# Fitting a minibinder to the UPF0225 protein DAI18_16405

A tryptophan is the only aromatic residue at this site on DAI18_16405, a bacterial UPF0225 protein. It lies in a strand region rich in lysine and arginine, while another part of the site is formed by proline-bearing loops and a helix. All structures and effects described here are computed predictions, with no binding measurements behind them.

Target sequence, possibly one domain of the protein: MTKHRSEPRFDPESPCPCGRPAALVECCWPRLAGRLPAPTAEALMRSRYTAYVLEHAEYLLLSWHPDTRPDALDFDEPLKWTGLQIESTEAGGENDSEGTVTYVARYKLGGRARKIREKSRFTRVDGRWVYVDGDIDD

Starting minibinder, 70 residues: NKLLLELEELLKKIEENAEYPADLFEKFQETYWELSDSGDYSDEEFEKADKYQKRVSYLKAMKAKELKRR

Predicted structure:
């Protein structure tokens, strides 16, 4: 009888998980929905974080460089994202072909707060920004 | 918990501001991360902090939208 959670519809007034001061529908959602490309590496990073929060596997795989893309993504861990902090960027602007974004993503797992710091690399494939890989710091 | 009390006070100041109090939003976020990173909280205390964070996130989006309409 436990009805599966059909994918819950988000509230259009929900704040964007990426932390920018805007509703999701005016921030990351147009990118996740395929309506607008991310104009910069930072915008792509923010959209990918939001996709992890929403468990939007299709967008994550689509925005991943083909050479580094995993075959599938797994959201079985009961992890709850609690915030994204962009620390710095190198290149990755609208006129660039490469860039990096260094960030801290925080989450809660098993009642404990945890964080990941990564310097992620981005490049353009067919004119679109995609995630390549990154270095996770201790 | 001192950090939790500070979060509560910041939320009240944010709610009282008719405009977009950017400095208060920044301070709230820094204080929330300090609490989270410290590990020094009970489950109940973190649940309260999380509730405040959700409210602040809504206020941030709402007040930013109102600022753009002006």
């Amino acid at each position: 009888m436990t009805k599966h959670r059909s994918e819950p519809r988000f509230d259009p007034e929900s704040p964007c998980p990426c932390g920018r001061p805007a509703a999701l529908v005016e921030c990351c959602w147009p990118r996740l929905a395929g309506r607008l490309p991310a104009p910069t590496a930072e915008a792509l990073m923010r959209s990918r974080y939001t996709a992890y929060v929403l468990e939007h596997a299709e967008y994550l795989l689509l925005s991943w460089h083909p050479d580094t893309r995993p075959d599938a993504l797994d959201f079985d861990e009961p992890l709850k994202w609690t915030g994204l902090q962009i620390e710095s960027t190198e290149a990755g602007g609208e006129n660039d072909s490469e860039g990096t974004v260094t960030y801290v993503a925080r989450y809660k797992l098993g009642g404990r707060a945890r964080k990941i710091r990564e310097k992620s690399r981005f490049t353009r494939v067919d004119g679109r920004w995609v995630y390549v890989d990154g270095d996770i710091d201790d | 918990n001192k950090l939790l009390l500070e979060l509560e006070e910041l939320l009240k100041k944010i709610e009282e501001n008719a405009e977009y109090p950017a400095d208060l939003f920044e301070k709230f976020q820094e204080t929330y991360w300090e609490l989270s990173d410290s590990g020094d909280y009970s489950d109940e205390e973190f649940e309260k902090a999380d509730k405040y964070q959700k409210r602040v996130s809504y206020l941030k989006a709402m007040k930013a939208k109102e600022l753009k309409r002006r």

In the starting model, W33 in the binder's second helix lay against target Q85 and R106, and nearby D37 formed salt bridges with target R106 and K115. The binder's third helix placed F46 on target K108, and S57, K60, A61 and A64 along the target loop containing P15, P21 and A22. Binder Y20 also met target P21, and binder K65 paired with target E26.

Every swap below was made in the binder, and each design was compared with its parent, the best design up to that point.

## 1. Y32→V, F46→L, Y58→F

These swaps were predicted to be strongly deleterious, and the parent was kept. Previously, F46 in the third helix rested on target K108, while Y32 grazed target T82 and Y58 grazed the target's P15 loop. The variant had no reliable modelled pose. Losing the ring on K108 may have mattered, but the swaps could not be separated.

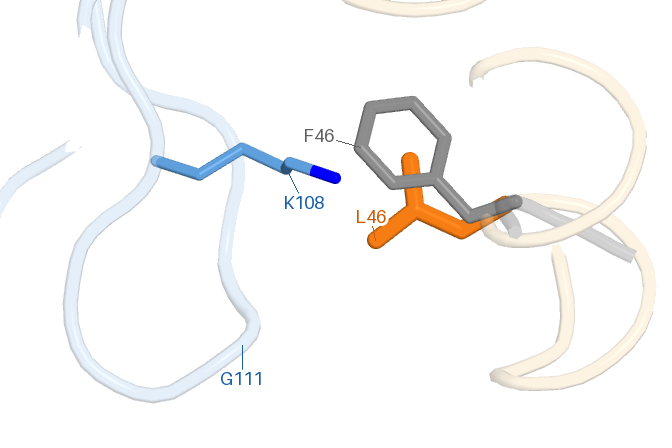
F46→L beside target K108 and G111, with the old side chain gray, the new one orange and target residues blue. In every panel, a dashed line is a polar contact in that particular model; the text goes by what most predictions agree on, which may be fewer bonds.

## 2. Y58→A

Predicted affinity was lower with Y58→A, so it was dropped. The tyrosine, in the third helix, had brushed target D11, E13 and P15, whereas alanine brushed only P15. Such light contacts explain little, though the ring may have shielded the interface edge or supported the binder's fold.

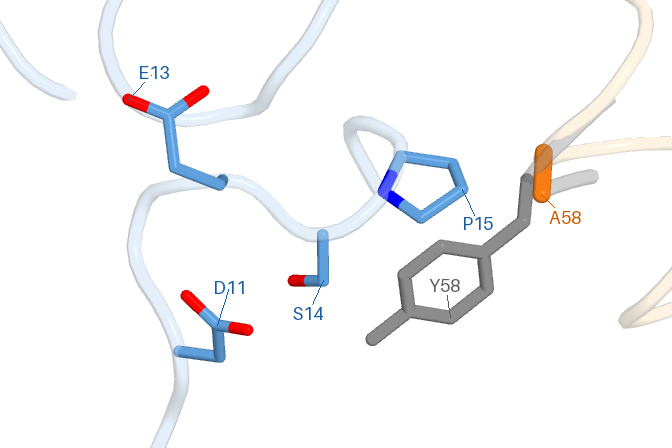
Y58→A with target D11, E13, S14 and P15.

## 3. Q53→R

Q53→R was expected to enhance affinity greatly, and this design became the parent. Glutamine, midway along the third helix, had scarcely reached target T82, but arginine settled against it. The longer side chain probably bridged a gap to this strand, offering both a hydrocarbon stem for packing and a tip able to donate hydrogen bonds.

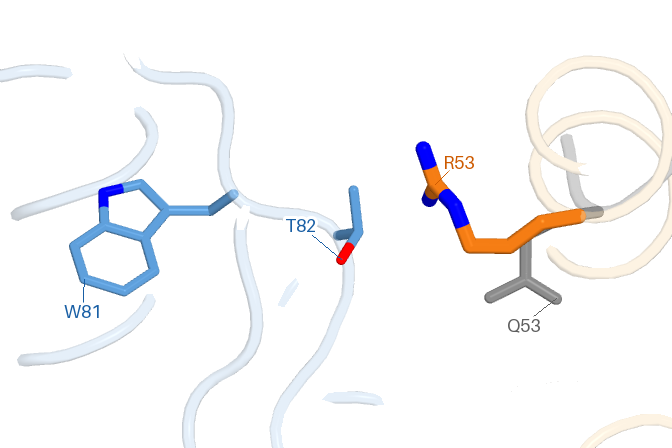
Q53→R with target W81 and T82.

## 4. D43→E, S57→A, K65→R

Together, these third-helix swaps were predicted to boost binding, and all were carried forward. D43 had only skimmed target G111 and R112, while the longer E43 packed against G111. A57 kept serine's contact with target P15, presenting a nonpolar methyl group to the proline ring. K65 had barely reached target E26 in the parent, whereas R65 formed salt bridges with E13 and E26. Arginine's broad charged tip suits neighbouring carboxylates, but no swap could be credited alone.

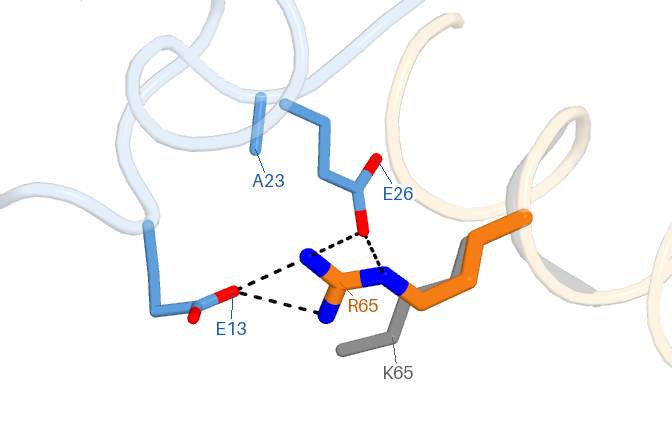
K65→R with target E13, A23 and E26.

## 5. A57→I

With A57→I, the binder was predicted to bind much more weakly, and alanine stayed. Isoleucine still touched target P15, but the interface shifted around it. Binder Y20 and K60 left target P21, and R53 lost the hydrogen bond it made to the target T82 backbone in the parent. New contacts, including binder W33 on target L84, did not compensate. The branched side chain was probably too bulky for this close approach.

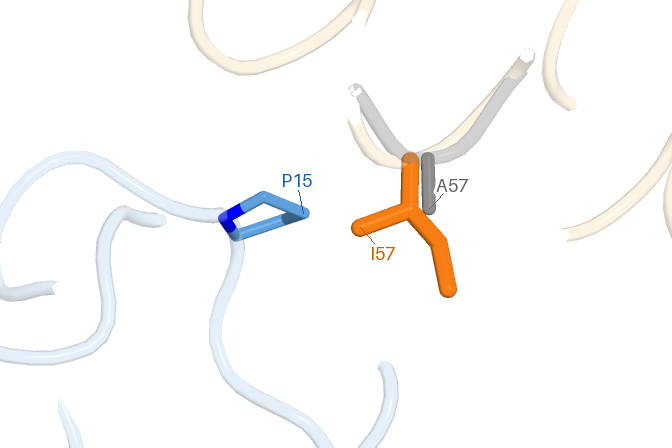
A57→I at target P15, with the old binder laid onto the new pose.

## 6. E47→D

E47→D was predicted to be neutral, and the parent stood. Either acid at this third-helix position formed a salt bridge with target K108, although binder D50 lost its own bridge to that lysine in the variant. The flexible lysine could apparently accommodate a shorter partner.

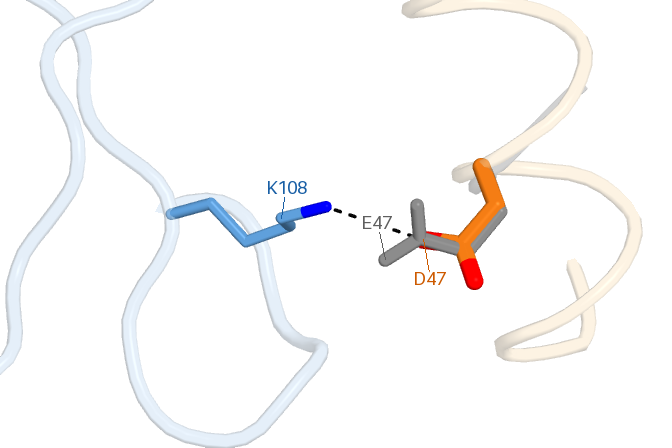
E47→D with target K108.

## 7. A61→M

Predicted affinity was about the same with A61→M, which was not adopted. Methionine kept alanine's contacts with target P15 and A22 and extended from the third helix to A23, while binder Y20 lost target P21. The gain and loss may have cancelled.

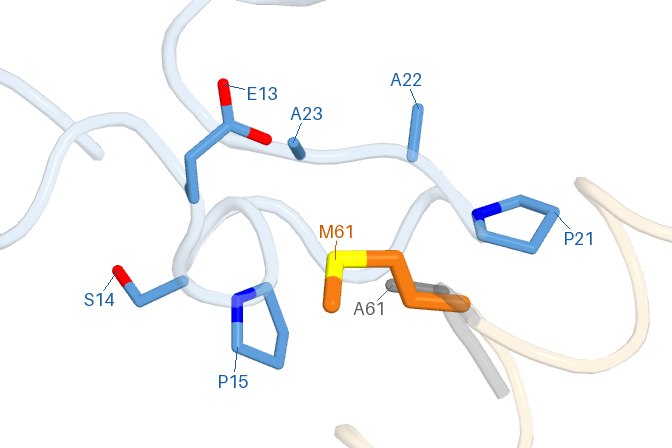
A61→M with target P15, P21, A22 and A23.

## 8. W33→S

This swap was expected to reduce affinity sharply and was discarded. From the second helix, the tryptophan had covered target Q85 and R106, and with serine no dependable pose emerged. A broad aromatic ring is well suited to lying against glutamine and arginine side chains, and serine presumably offered too little surface to replace it.

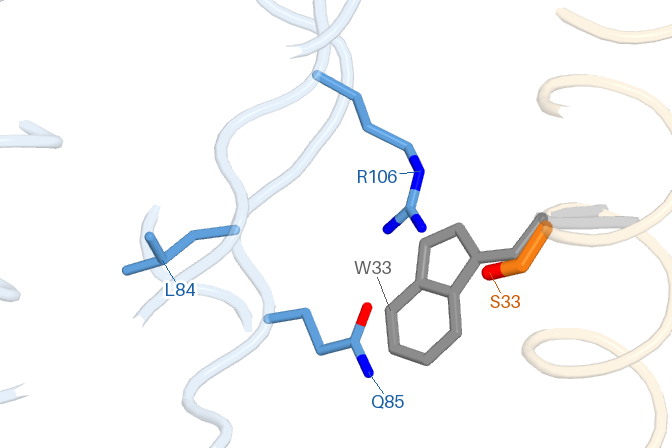
W33→S with target L84, Q85 and R106, the variant laid onto the parent's pose.

## 9. E43→L, F46→Y, A61→T

The combination was predicted to diminish binding, leaving the parent in place. L43 barely met target G111, where glutamate had packed. Y46 retained the phenylalanine's contacts with target K108 and A113 and added G111, while T61 added target A23 to P15 and A22. Binder E47, however, lost its salt bridge with target K108. That loss may have outweighed the extra packing, but the responsible swap was unclear.

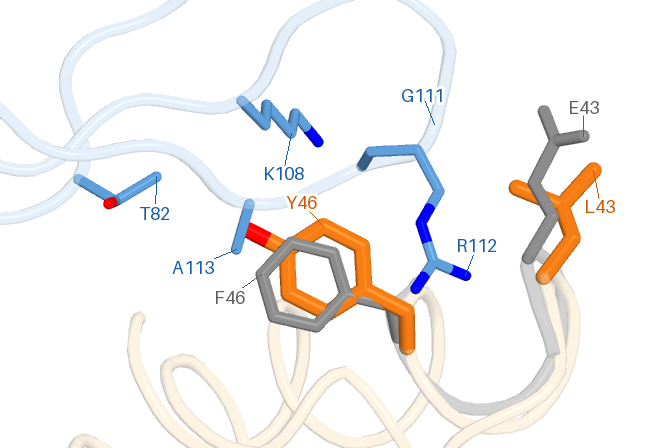
F46→Y and E43→L with target K108, G111, R112 and A113.

## 10. Y41→D, F46→E, E47→Y

Predicted affinity was far lower for this design, and it was set aside. Y41, in the loop before the third helix, had packed on target R112 and made backbone hydrogen bonds with R112 and A113. D41 merely grazed target K108. E46 kept contact with K108 and formed a salt bridge to it, but no longer met A113. Y47 gave up its predecessor's bridge to K108 and found no stable partner.

Elsewhere, binder G39 and R53 lost their hydrogen bonds to the target. Binder D50 switched from target K108 to K80, and binder R53 and K54 came close to that same positive charge. Adding acids near a basic surface apparently could not make up for the disrupted fit.

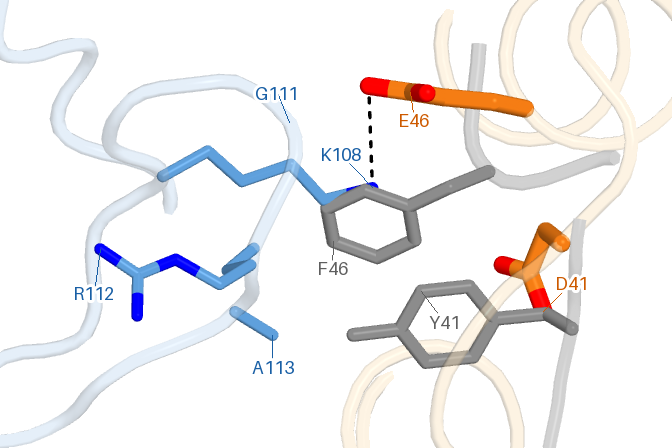
F46→E and Y41→D with target K108, G111, R112 and A113.

## 11. S36→N, D37→E, E43→I

A large predicted drop in affinity followed these swaps, and none was kept. In the parent's second helix, S36 had lightly touched target R106 and A113, and D37 had paired with R106 and K115. E43 had rested on target G111. The variant could not be placed with confidence, so the cause remained uncertain, although larger side chains at both 36 and 37 might have crowded the strand.

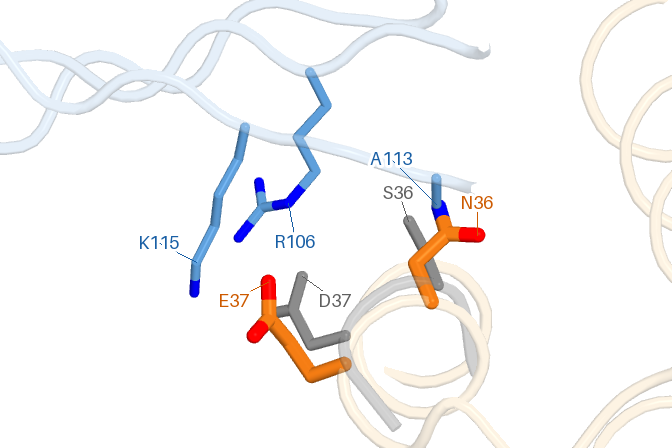
D37→E and S36→N with target R106, A113 and K115, the variant laid onto the parent's pose.

## 12. D37→N, E47→D, R53→K

This design was predicted to bind far more weakly and was rejected. It yielded no trustworthy pose. Asparagine removed the charge with which D37 had engaged target R106 and K115, and lysine replaced the arginine that had packed and hydrogen-bonded at target T82. Since E47→D, facing target K108, had been neutral alone, the other swaps were the likelier causes.

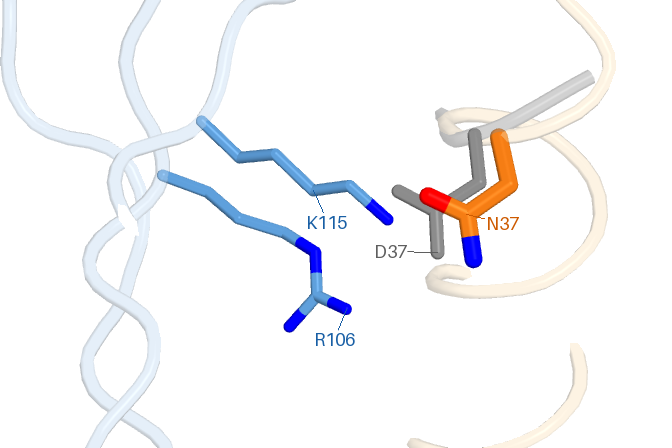
D37→N with target R106 and K115, the variant laid onto the parent's pose.

## 13. W33→L, D37→E, A61→M

These swaps were expected to reduce affinity, so the parent remained. L33 still met target R106 but lost Q85. E37 preserved the aspartate's salt bridges to target R106 and K115. M61 spread beyond target P15 and A22 to S14, P21 and A23, and binder Y20 again left P21. With the bridges intact and A61→M neutral alone, the missing tryptophan was the leading suspect.

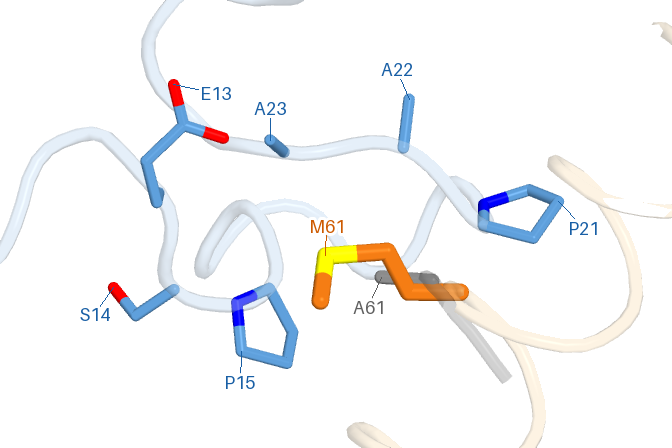
A61→M with target S14, P15, P21, A22 and A23.

## 14. Y20→V

Y20→V was predicted to be deleterious and was not retained. The tyrosine had reached from a binder loop to target P21, whereas valine made no lasting contact. Aromatic rings pack well against proline, and valine was probably too short to do the same job.

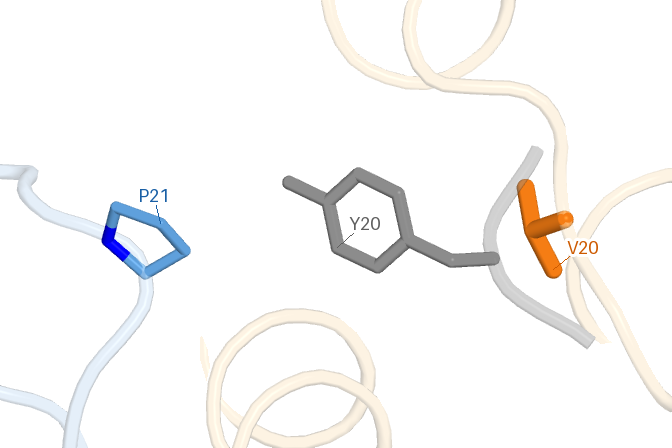
Y20→V with target P21.

## 15. K60→F

Predicted affinity was lower with K60→F, and lysine was kept. From the third helix, the lysine had lain against target P21, and phenylalanine touched both P21 and R20. The contacts alone did not explain the decline. A flexible, charged side chain may suit this loop better than a rigid ring.

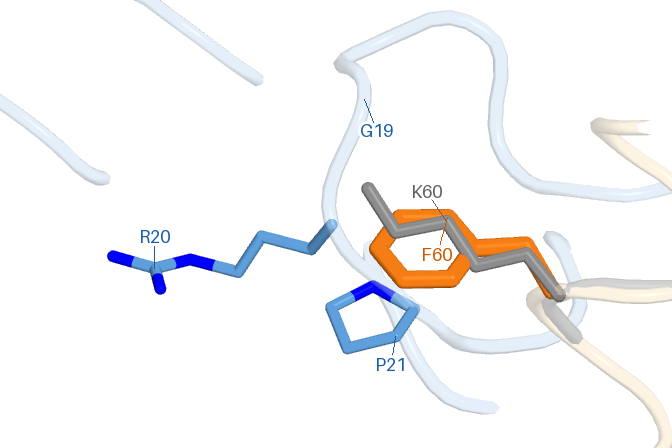
K60→F with target G19, R20 and P21.

## 16. W33→D

W33→D was predicted to diminish binding, so tryptophan stayed. Aspartate kept contact with target R106 and formed a salt bridge to it, but lost Q85. Like leucine, it retained a pose where serine had not. This suggested that engaging R106 gave partial support, while the large ring did better by also covering Q85.

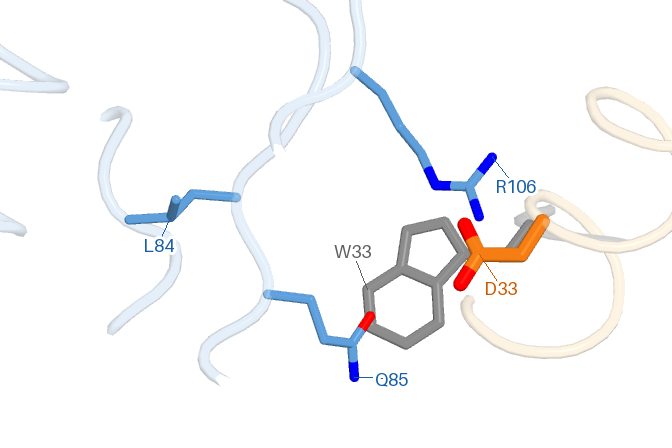
W33→D with target L84, Q85 and R106.

## 17. F46→Q

The F46→Q swap was predicted to be strongly deleterious and was dropped. Phenylalanine had packed against target K108 and A113, whereas glutamine only brushed K108. Binder G39 and Y41 also lost their backbone hydrogen bonds to target R112, and Y41 no longer lay against it. The ring therefore seemed both to cover the lysine's hydrocarbon stem and to hold the neighbouring binder loop in position.

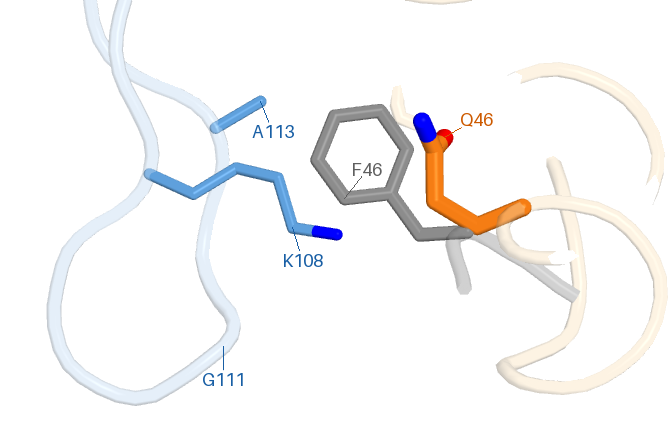
F46→Q with target K108, G111 and A113.

## The best design

Design 4 was the best overall, carrying D43→E, Q53→R, S57→A and K65→R. Its predicted affinity was far higher than that of the starting binder, and its interface was modelled with confidence.

Final sequence: NKLLLELEELLKKIEENAEYPADLFEKFQETYWELSDSGDYSEEEFEKADKYRKRVAYLKAMKARELKRR

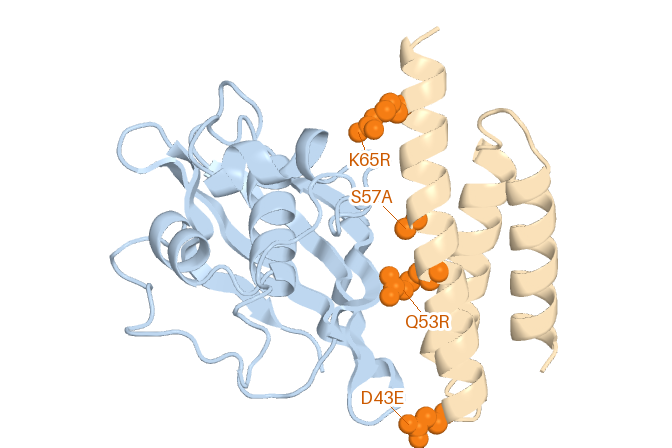
The final complex, with the target pale blue, the binder pale orange and side chains that differ from the start as orange spheres.

## What this target wants

Along the target's basic strands, the predictions favored aromatic packing flanked by acids. Binder W33 covered target Q85 and R106, and F46 covered K108 and A113, next to the binder's G39 and Y41 loop, which held target R112. Binder D37 paired with target R106 and K115, and E47 and D50 with K108. Either acid served at 47. Arginine at 53, reaching target T82, gave the clearest single predicted gain.

At the target's proline loop, the models favored a small residue at binder position 57 against P15, with tyrosine at 20 and lysine at 60 against P21, and tyrosine retained at 58. Position 61 accepted methionine without benefit. R65, facing target E13 and E26, and E43, on target G111, were supported only as part of a group with A57.

The predictions argued against replacing the rings at 33 and 46 with smaller polar residues, adding branched bulk at 57, shrinking the tyrosines at 20 and 58, or putting phenylalanine at 60. Less directly, they also cautioned against removing the charge at 37.